Designing a Two-Helix Binder for a Bacterial PRD Domain

The target is a PRD domain-containing protein from the bacterium Ligilactobacillus acidipiscis, and the sequence used here may be one domain of it. PRDs are regulatory modules, best known from bacterial proteins that control genes for sugar use.

Target sequence: MDSLYLIEKRTGIRLPKSELTFLTYHYVDAQNNSEGTIQSAKLAELTNRAIEIVQYHYQLILDQNSANYVRFVTHLRFFILRQLHQGSEEVPKVDPQLLAIVKENYKKAFQGAQKVGKMLIEIMGCQVSEEELFYLTLHIDRVTRRQ

The binder is a minibinder of 70 residues, built as two helices joined by a flexible linker rich in serine and glycine.

Starting binder sequence: MNIEKKIKIEEAIKAFKKFNSSFEEPIKSSSGSGGNMSEILDEYVDIALALIDRFMSLYMEIIEEEEDDD

This is the structural model for those sequences.
Amino acid sequence: MDSLYLIEKRTGIRLPKSELTFLTYHYVDAQNNSEGTIQSAKLAELTNRAIEIVQYHYQLILDQNSANYVRFVTHLRFFILRQLHQGSEEVPKVDPQLLAIVKENYKKAFQGAQKVGKMLIEIMGCQVSEEELFYLTLHIDRVTRRQ
Amino acid sequence: MNIEKKIKIEEAIKAFKKFNSSFEEPIKSSSGSGGNMSEILDEYVDIALALIDRFMSLYMEIIEEEEDDD
């Protein structure tokens, strides 16, 4: 996937290719000794629950060998880790008109994202912003397209 | 507190803003025509995913370093 080329071609902005490659596939819990083994187990449990919610919602089994699966799981783990560390920083804001278009055009994926978000709110007591749901929707759409 | 990482995050946010701006007109124009919307959204989604992945990774590096604050 040559998304850096597409970004540069569309926007005229150059992003360092090596940073995207290394950072995108890097797992945080493999990098350091996170305090508390309980948080590592909780991360795995919540990540698996989110995957199960999406699989049940779509009535399919996700392809664990696909790049989109890796991106989806990586995004989930980063989101959950932020909440476990009491992070309140939001992901980049999205124009409300674009948000509405995505909700309408990716309705099933948005509904799946809402179910995942509800599970996280109920278990962790966290807040899930519309922007978090938006980006989760994009990941769910891509990971479920090729069944 | 790493100033170099803050600059990288700010650069990623700038890229995201410019990216979103570059899709405002194509999206507005195609919503009336209908035929191009799917292709424009697919291109938008592919690029948006690459940008959010980078943004999340940079944020995780900051959180990892700030765990030593306490």
């Amino acid at each position: 996937m040559d998304s850096l080329y597409l970004i540069e071609k569309r926007t005229g902005i150059r992003l360092p290719k090596s940073e995207l490659t290394f950072l995108t596939y890097h797992y945080v819990d493999a990098q350091n000794n996170s305090e508390g083994t309980i948080q590592s187990a909780k991360l795995a449990e919540l990540t698996n629950r989110a995957i199960e919610i999406v699989q049940y919602h779509y009535q399919l089994i996700l392809d664990q060998n696909s790049a989109n699966y890796v991106r989806f799981v990586t995004h989930l783990r980063f989101f959950i880790l932020r909440q476990l560390h009491q992070g309140s920083e939001e992901v980049p804001k999205v124009d409300p008109q674009l948000l509405a278009i995505v909700k309408e055009n990716y309705k099933k994926a948005f509904q799946g994202a809402q179910k995942v978000g509800k599970m996280l709110i109920e278990i962790m007591g966290c807040q899930v912003s519309e922007e978090e749901l938006f980006y989760l929707t994009l990941h769910i759409d891509r990971v479920t397209r090729r069944q | 507190m790493n100033i170099e990482k803050k600059i990288k995050i700010e650069e990623a946010i700038k890229a995201f803003k410019k990216f979103n701006s570059s899709f405002e007109e194509p999206i507005k124009s195609s919503s009336g025509s209908g035929g191009n919307m799917s292709e424009i959204l697919d291109e938008y989604v592919d690029i948006a995913l690459a940008l959010i992945d980078r943004f999340m990774s940079l944020y995780m590096e900051i959180i990892e370093e700030e765990e030593d604050d306490d």

Everything below, structures and outcomes alike, is computed; nothing has been measured at the bench, and whether any of these designs really binds is unknown.

The site on the target combines greasy patches with charge. Target residues L6 and I7 lie on a helix beside R10. A second patch includes L98, I101, F134 and L138, with Y106, R142 and R145 near its edge. Target F78 and H75 form another contact area, and a loop containing P92 and K93 borders the site. In the starting model, helix 1 of the binder reaches towards the loop and R10, while helix 2 supplies most of the contacts, both greasy and acidic. Each mutant below is compared with the reference, the best design so far, which at the outset is the starting binder.

The first mutant carries K18Q+E64Y, one replacement in each helix. In simulations of the complex with the target, it is predicted to bind about as favorably as the reference, which stays in place. Binder K18 makes a hydrogen bond to the backbone of target T11 and packs against T11 and I13; Q18 keeps only the contact with I13. Binder E64 has no steady contact with the target, and neither does Y64. A plausible reading is that both positions lie where the interface asks little of a side chain.

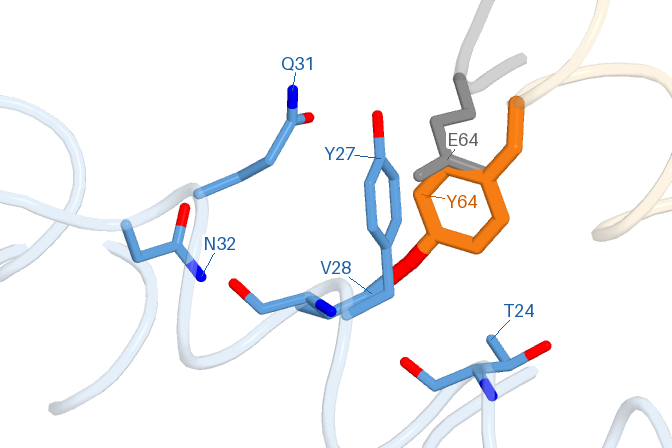
Close-up of E64Y, with the old side chain in gray, the new one in orange and target residues, including T24, Y27 and Q31, in blue. The close-ups each come from a single predicted structure, whose polar contacts are dashed; some don't hold up in repeat predictions, and the text doesn't count them.

The next mutant has a single replacement, M37Y, near the start of helix 2. I'd call M37Y neutral for binding the target, as far as the predictions go, and the reference is unchanged. M37 makes only light contact with target I101 and N105. Y37 packs against N105 and forms a hydrogen bond with it, and binder K28 gains a salt bridge with target D95. Binder L49, however, loses its backbone hydrogen bond to target R71. The gains and the loss may roughly cancel.

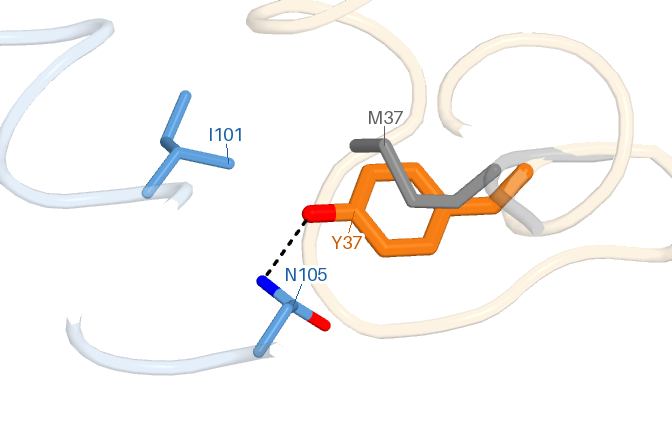
Close-up of M37Y beside target residues I101 and N105.

The next mutant joins two replacements in helix 2, V45E+E61D. With them in place, the binder is predicted to bind the target far less readily, so the reference stands. V45 packs against target Y106, L138 and the side chain of R142, whereas E61 only grazes L23. The model offers no trustworthy placement for the mutant, so its new contacts cannot be read. The likelier source of trouble is a charged glutamate where a greasy valine met L138, but the pair was tested together and neither edit can be blamed for certain.

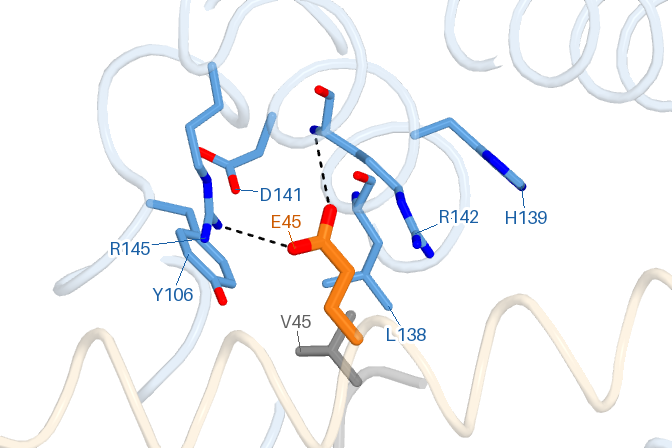
Close-up of V45E, with target residues Y106, L138 and R142 among those drawn.

Y44S+L49F also changes two positions in helix 2. Summary for Y44S+L49F and predicted binding to the target: sharply downward, and the reference is kept. Y44 lays its ring against target L98 and F134. L49 packs on L138, H139 and R142, and its backbone hydrogen-bonds to R71. No dependable pose emerges for the mutant. Serine is small and polar, so it probably cannot cover the greasy surface that tyrosine covers; how much L49F adds to the damage is unknown.

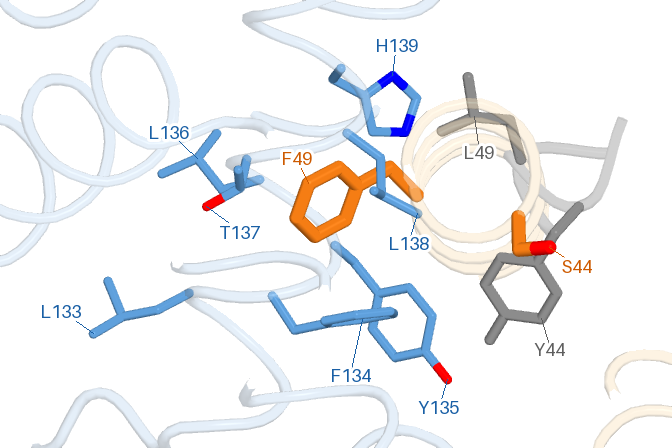
Close-up of Y44S and L49F, the variant laid onto the earlier design's pose, with target residues including F134, L138 and H139.

The next mutant is S57P, a single replacement within helix 2. Set against the reference, S57P is predicted to underperform by a wide margin, and it is not carried forward. S57 itself does little at the interface, packing only on target L23. The modelled complex with P57 cannot be placed reliably. The probable cause lies in the binder's own fold: proline lacks the backbone N–H that helps hold a helix together, and helix 2 carries most of the contacts.

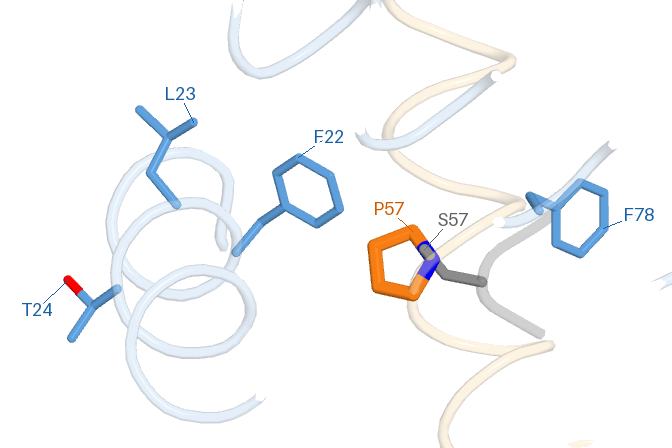
Close-up of S57P near target residues L23, T24 and F78.

K8R+I47L places one replacement in each helix. Adding K8R+I47L to the binder should make binding tighter, by prediction, and this mutant becomes the reference. K8 forms a salt bridge with target E19; R8 instead hydrogen-bonds to the backbone of target K17. I47 packs on L6, I7 and R10, while L47 stays on L6 and I7 and exchanges R10 for S3. Elsewhere, binder F19 now packs on I7 and N20 hydrogen-bonds to Y135, though I52 lets go of V91 and P92. Both edits keep the character of the side chain, basic for basic and greasy for greasy, and the benefit cannot be divided between them.

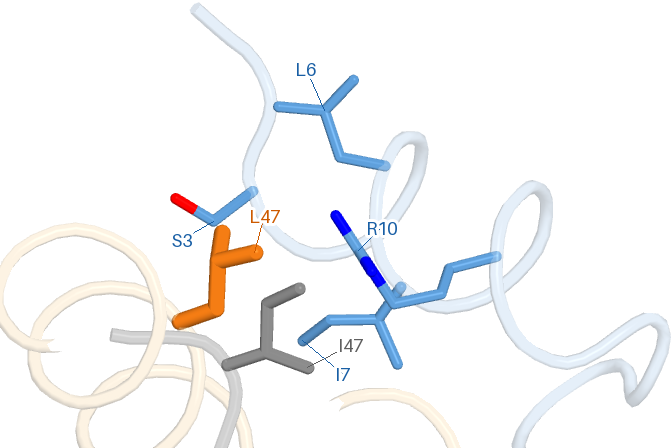
Close-up of I47L against target residues S3, L6, I7 and R10.

F19M then alters one residue of helix 1. In simulations of the complex, the F19M mutant is expected to bind less favorably than the reference, which remains. F19 packs on target I7; M19 turns to T11 instead. The binder picks up contacts elsewhere, including a hydrogen bond from S22 to R10, but loses the one between N20 and Y135. Methionine is greasy but has no aromatic ring, and it may be a poorer partner for the greasy I7.

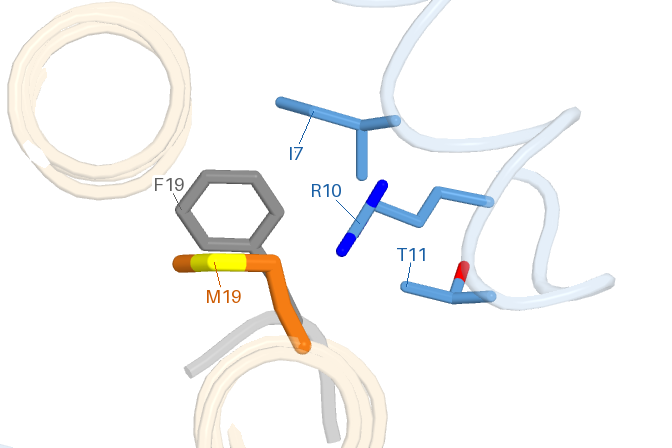
Close-up of F19M, with target residues I7, R10 and T11.

D53I+F55M changes two nearby residues of helix 2. I'd call D53I+F55M a clear loser for binding the target, in prediction, and the reference holds. D53 forms a salt bridge with target R71, and F55 packs on F78. The mutant has no pose that can be trusted. Isoleucine carries no charge to pair with R71, which may be a large part of the loss, although F55M was never tried alone.

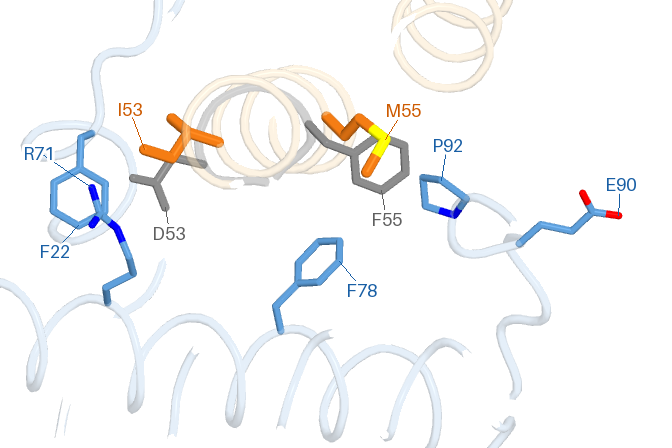
Close-up of D53I and F55M, the variant laid onto the earlier design's pose, with target residues including R71 and F78.

The next replacement, L41P, falls near the start of helix 2. With L41P, the binder is predicted to bind the target less readily, and the reference is retained. L41 packs on target I101, N105 and Y106, while P41 has no steady contact. The whole pose shifts: I40 gains a backbone hydrogen bond to Y106 and packs on F134, but the contacts of F19 with I7 and N20 with Y135 disappear. Proline is poorly suited to the interior of a helix, which may explain the shift.

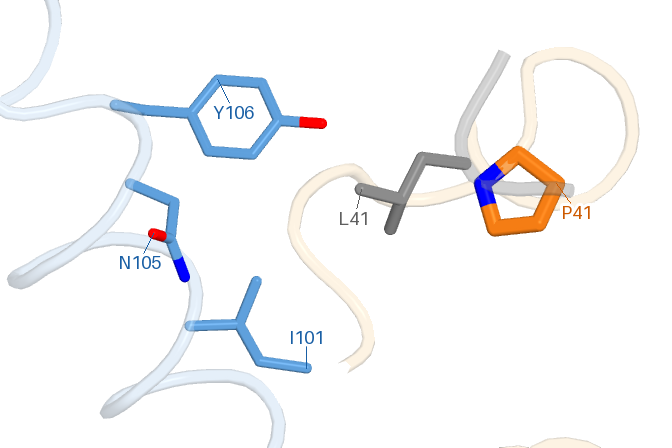
Close-up of L41P, with target residues I101, N105 and Y106.

K17E reverses a charge on helix 1. Summary for K17E and predicted binding to the target: upward, and by a large step, so this mutant becomes the reference. K17 only brushes target P92 and K93. E17 packs on both, and its side chain hydrogen-bonds to the backbone of K93. Nearby, binder I13 now packs on P92 and S21 hydrogen-bonds to D95, at the cost of K28's contact with Q97. A negative side chain should sit more comfortably than a positive one beside the target's lysine.

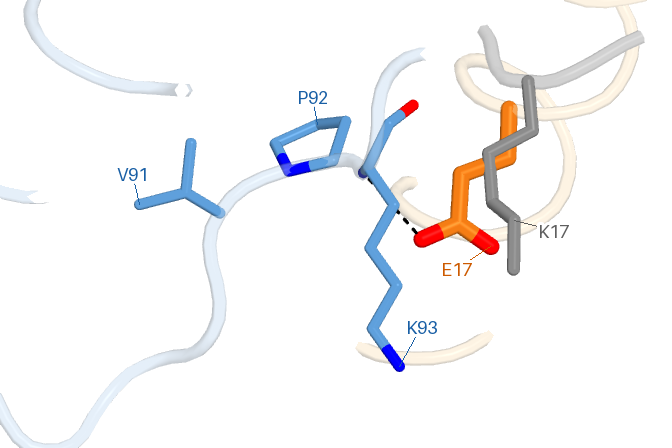
Close-up of K17E against target residues V91, P92 and K93.

S21D+M60G takes one residue from each helix. On the computed record, S21D+M60G underperforms the reference, which stays as it is. S21 hydrogen-bonds to target D95, and D21 has no steady contact. M60 packs on Y27 and F78, whereas G60 merely skims F22 and H26. An aspartate facing an aspartate invites repulsion, and glycine has no side chain to fill the space methionine leaves. Either could account for the decline, and the pair does not separate them.

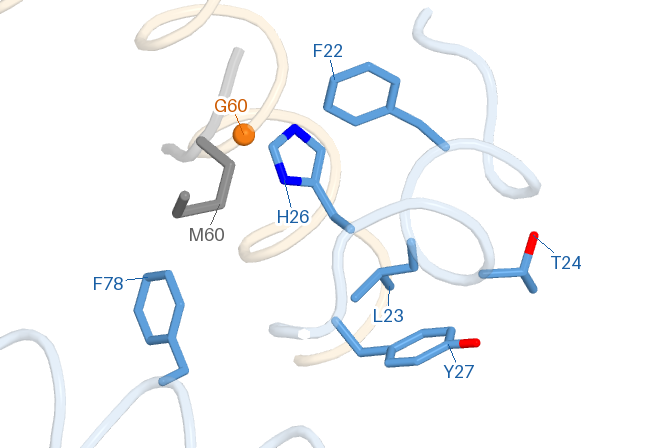
Close-up of M60G near target residues F22, H26, Y27 and F78.

Y59D+E67L changes two positions in the later part of helix 2. Adding Y59D+E67L should make binding weaker, by prediction, and the reference remains. Y59 packs on target F78, R82 and E89; D59 holds none of them steadily. E67 makes faint contact with Y27, and L67 makes no steady contact. The loss of the aromatic side chain at 59 looks the more serious change, though E67L was not tested separately.

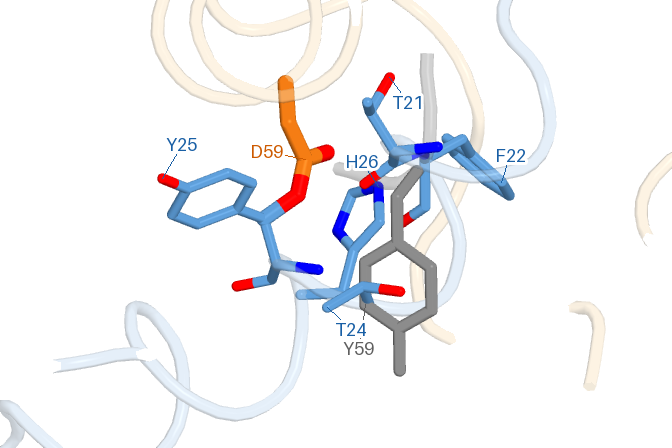
Close-up of Y59D, the old binder laid onto the new pose, with target residues including T21, F22 and Y25.

N20A+M37Y pairs a new replacement in helix 1 with one already seen in helix 2. In simulations of the complex, the N20A+M37Y mutant is predicted to bind far less favorably than the reference, which is kept. The side chain of N20 hydrogen-bonds to the backbone of target K93 and also to Y135, and M37 packs on I101. The mutant's pose is too uncertain to interpret. Alanine cannot make side-chain hydrogen bonds, and M37Y alone was neutral in an earlier reference, so suspicion falls on N20A without being proved.

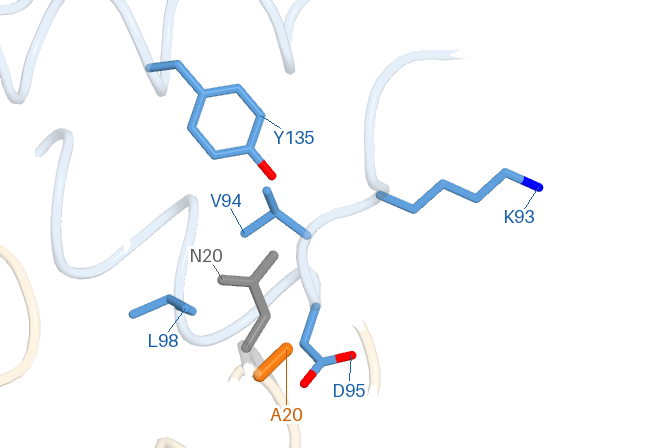
Close-up of N20A, the variant laid onto the earlier design's pose, with target residues including K93, D95 and Y135.

Y59I+E64V returns to position 59 with a greasy residue. I'd call Y59I+E64V a loser for binding the target, in prediction, and the reference stands. I59 retains only a slight touch on E89, giving up Y59's packing on F78 and R82. V64 does gain something, packing on target Y27 where E64 barely reached L20. That gain evidently does not make up the difference; isoleucine is greasy, but it is smaller than tyrosine and has no ring to offer F78.

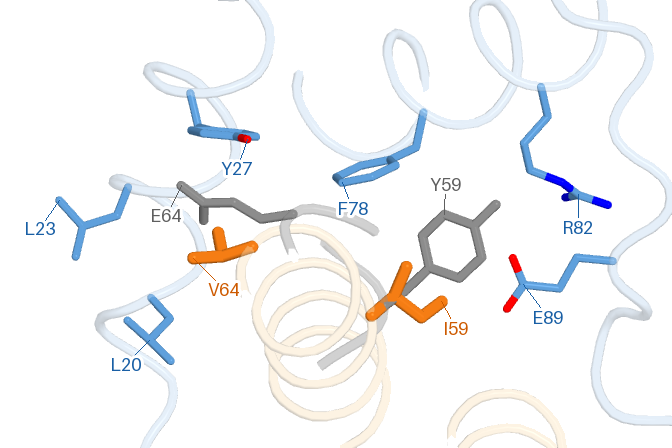
Close-up of Y59I and E64V, with target residues including Y27, F78, R82 and E89.

I9N+V45W brings one replacement in helix 1 and a second visit to position 45. With I9N+V45W, the binder is predicted to bind the target far less readily, so the reference does not change. I9 has no steady contact with the target, while V45 packs on Y106, L138 and R142. Again no reliable pose is found. Tryptophan is much bulkier than valine and may not fit the space, but I9N could contribute too, perhaps through the binder's own packing.

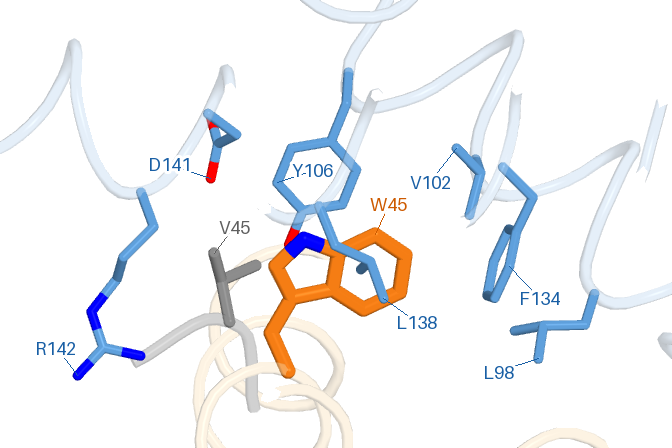
Close-up of V45W, with target residues including Y106, L138 and R142.

Y59I now appears alone. Summary for Y59I and predicted binding to the target: strongly downward, and the reference is kept. I59 still packs on E89 but loses F78 and R82. Contacts elsewhere go as well: I13 with E90, S21 with D95, and M37 with I101. This mutant isolates the effect of position 59 and supports the value of the tyrosine's aromatic side chain there. The contacts do not settle why Y59I alone fares worse than it does alongside E64V.

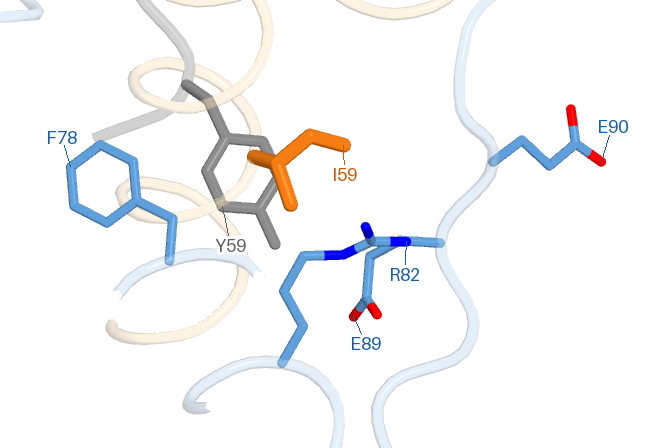
Close-up of Y59I, with target residues F78, R82, E89 and E90.

D42E lengthens an acidic side chain on helix 2. On the computed record, D42E about matches the reference, which therefore stays. Like D42, E42 keeps the salt bridges with target R142 and R145 and the backbone hydrogen bond to R142. It adds a hydrogen bond to Y106, but comes near the like charge of D141, and S21 loses its hydrogen bond to D95. The negative charge that matches the two arginines is preserved, which probably explains the small effect.

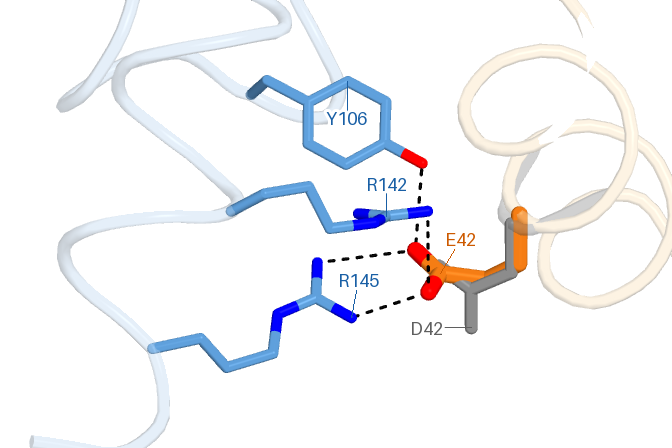
Close-up of D42E, with target residues Y106, R142 and R145.

The overall best is thus the reference set by K17E, which carries K8R, K17E and I47L. It is predicted to bind far better than the starting binder.

Final binder sequence: MNIEKKIRIEEAIKAFEKFNSSFEEPIKSSSGSGGNMSEILDEYVDLALALIDRFMSLYMEIIEEEEDDD

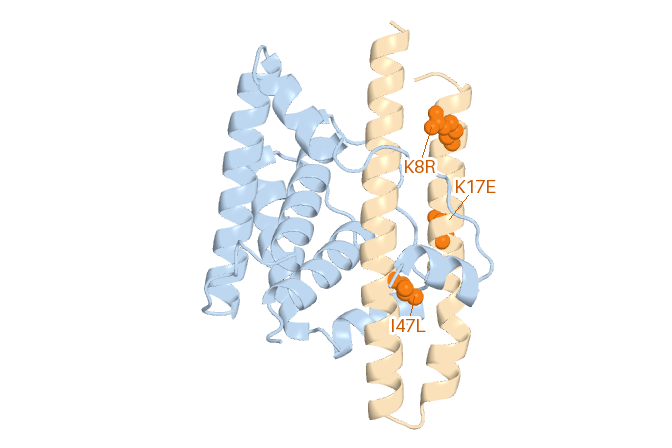
The whole final complex, with the target in pale blue, the binder in pale orange and the side chains that differ from the start shown as orange spheres.

What does this target want from a binder? The predictions favor a helix 2 that stays a helix and presents greasy and acidic side chains together. Position 59 gives the firmest lesson: it favors tyrosine, since isoleucine alone costs a great deal, and aspartate also fares poorly in a pair. Position 45, against L138 and R142, seems to want a compact greasy residue; glutamate and tryptophan both fail there, though each came with a partner. L47 suits the patch at L6 and I7, and it arrived together with R8, so their credit is shared.

Acidic residues belong opposite the target's arginines. At position 42, aspartate and glutamate serve about equally well against R142 and R145, and D53 probably matters for R71. On helix 1, E17 is the clearest single gain, next to P92 and K93, and F19 is preferred to methionine against I7. N20, with its hydrogen bonds to K93 and Y135, is probably worth keeping, as are Y44 and M60 for their packing, but those cases rest on paired edits.

The predictions advise against proline at 41 or 57, and suggest caution about adding negative charge near D95. Positions 18, 37 and 64 look more forgiving: K18Q with E64Y, and M37Y alone, changed little. Freedom to vary is most plausible where a side chain has little contact to lose, but S57P is a reminder that even a minor contact residue can matter through the helix it helps to form.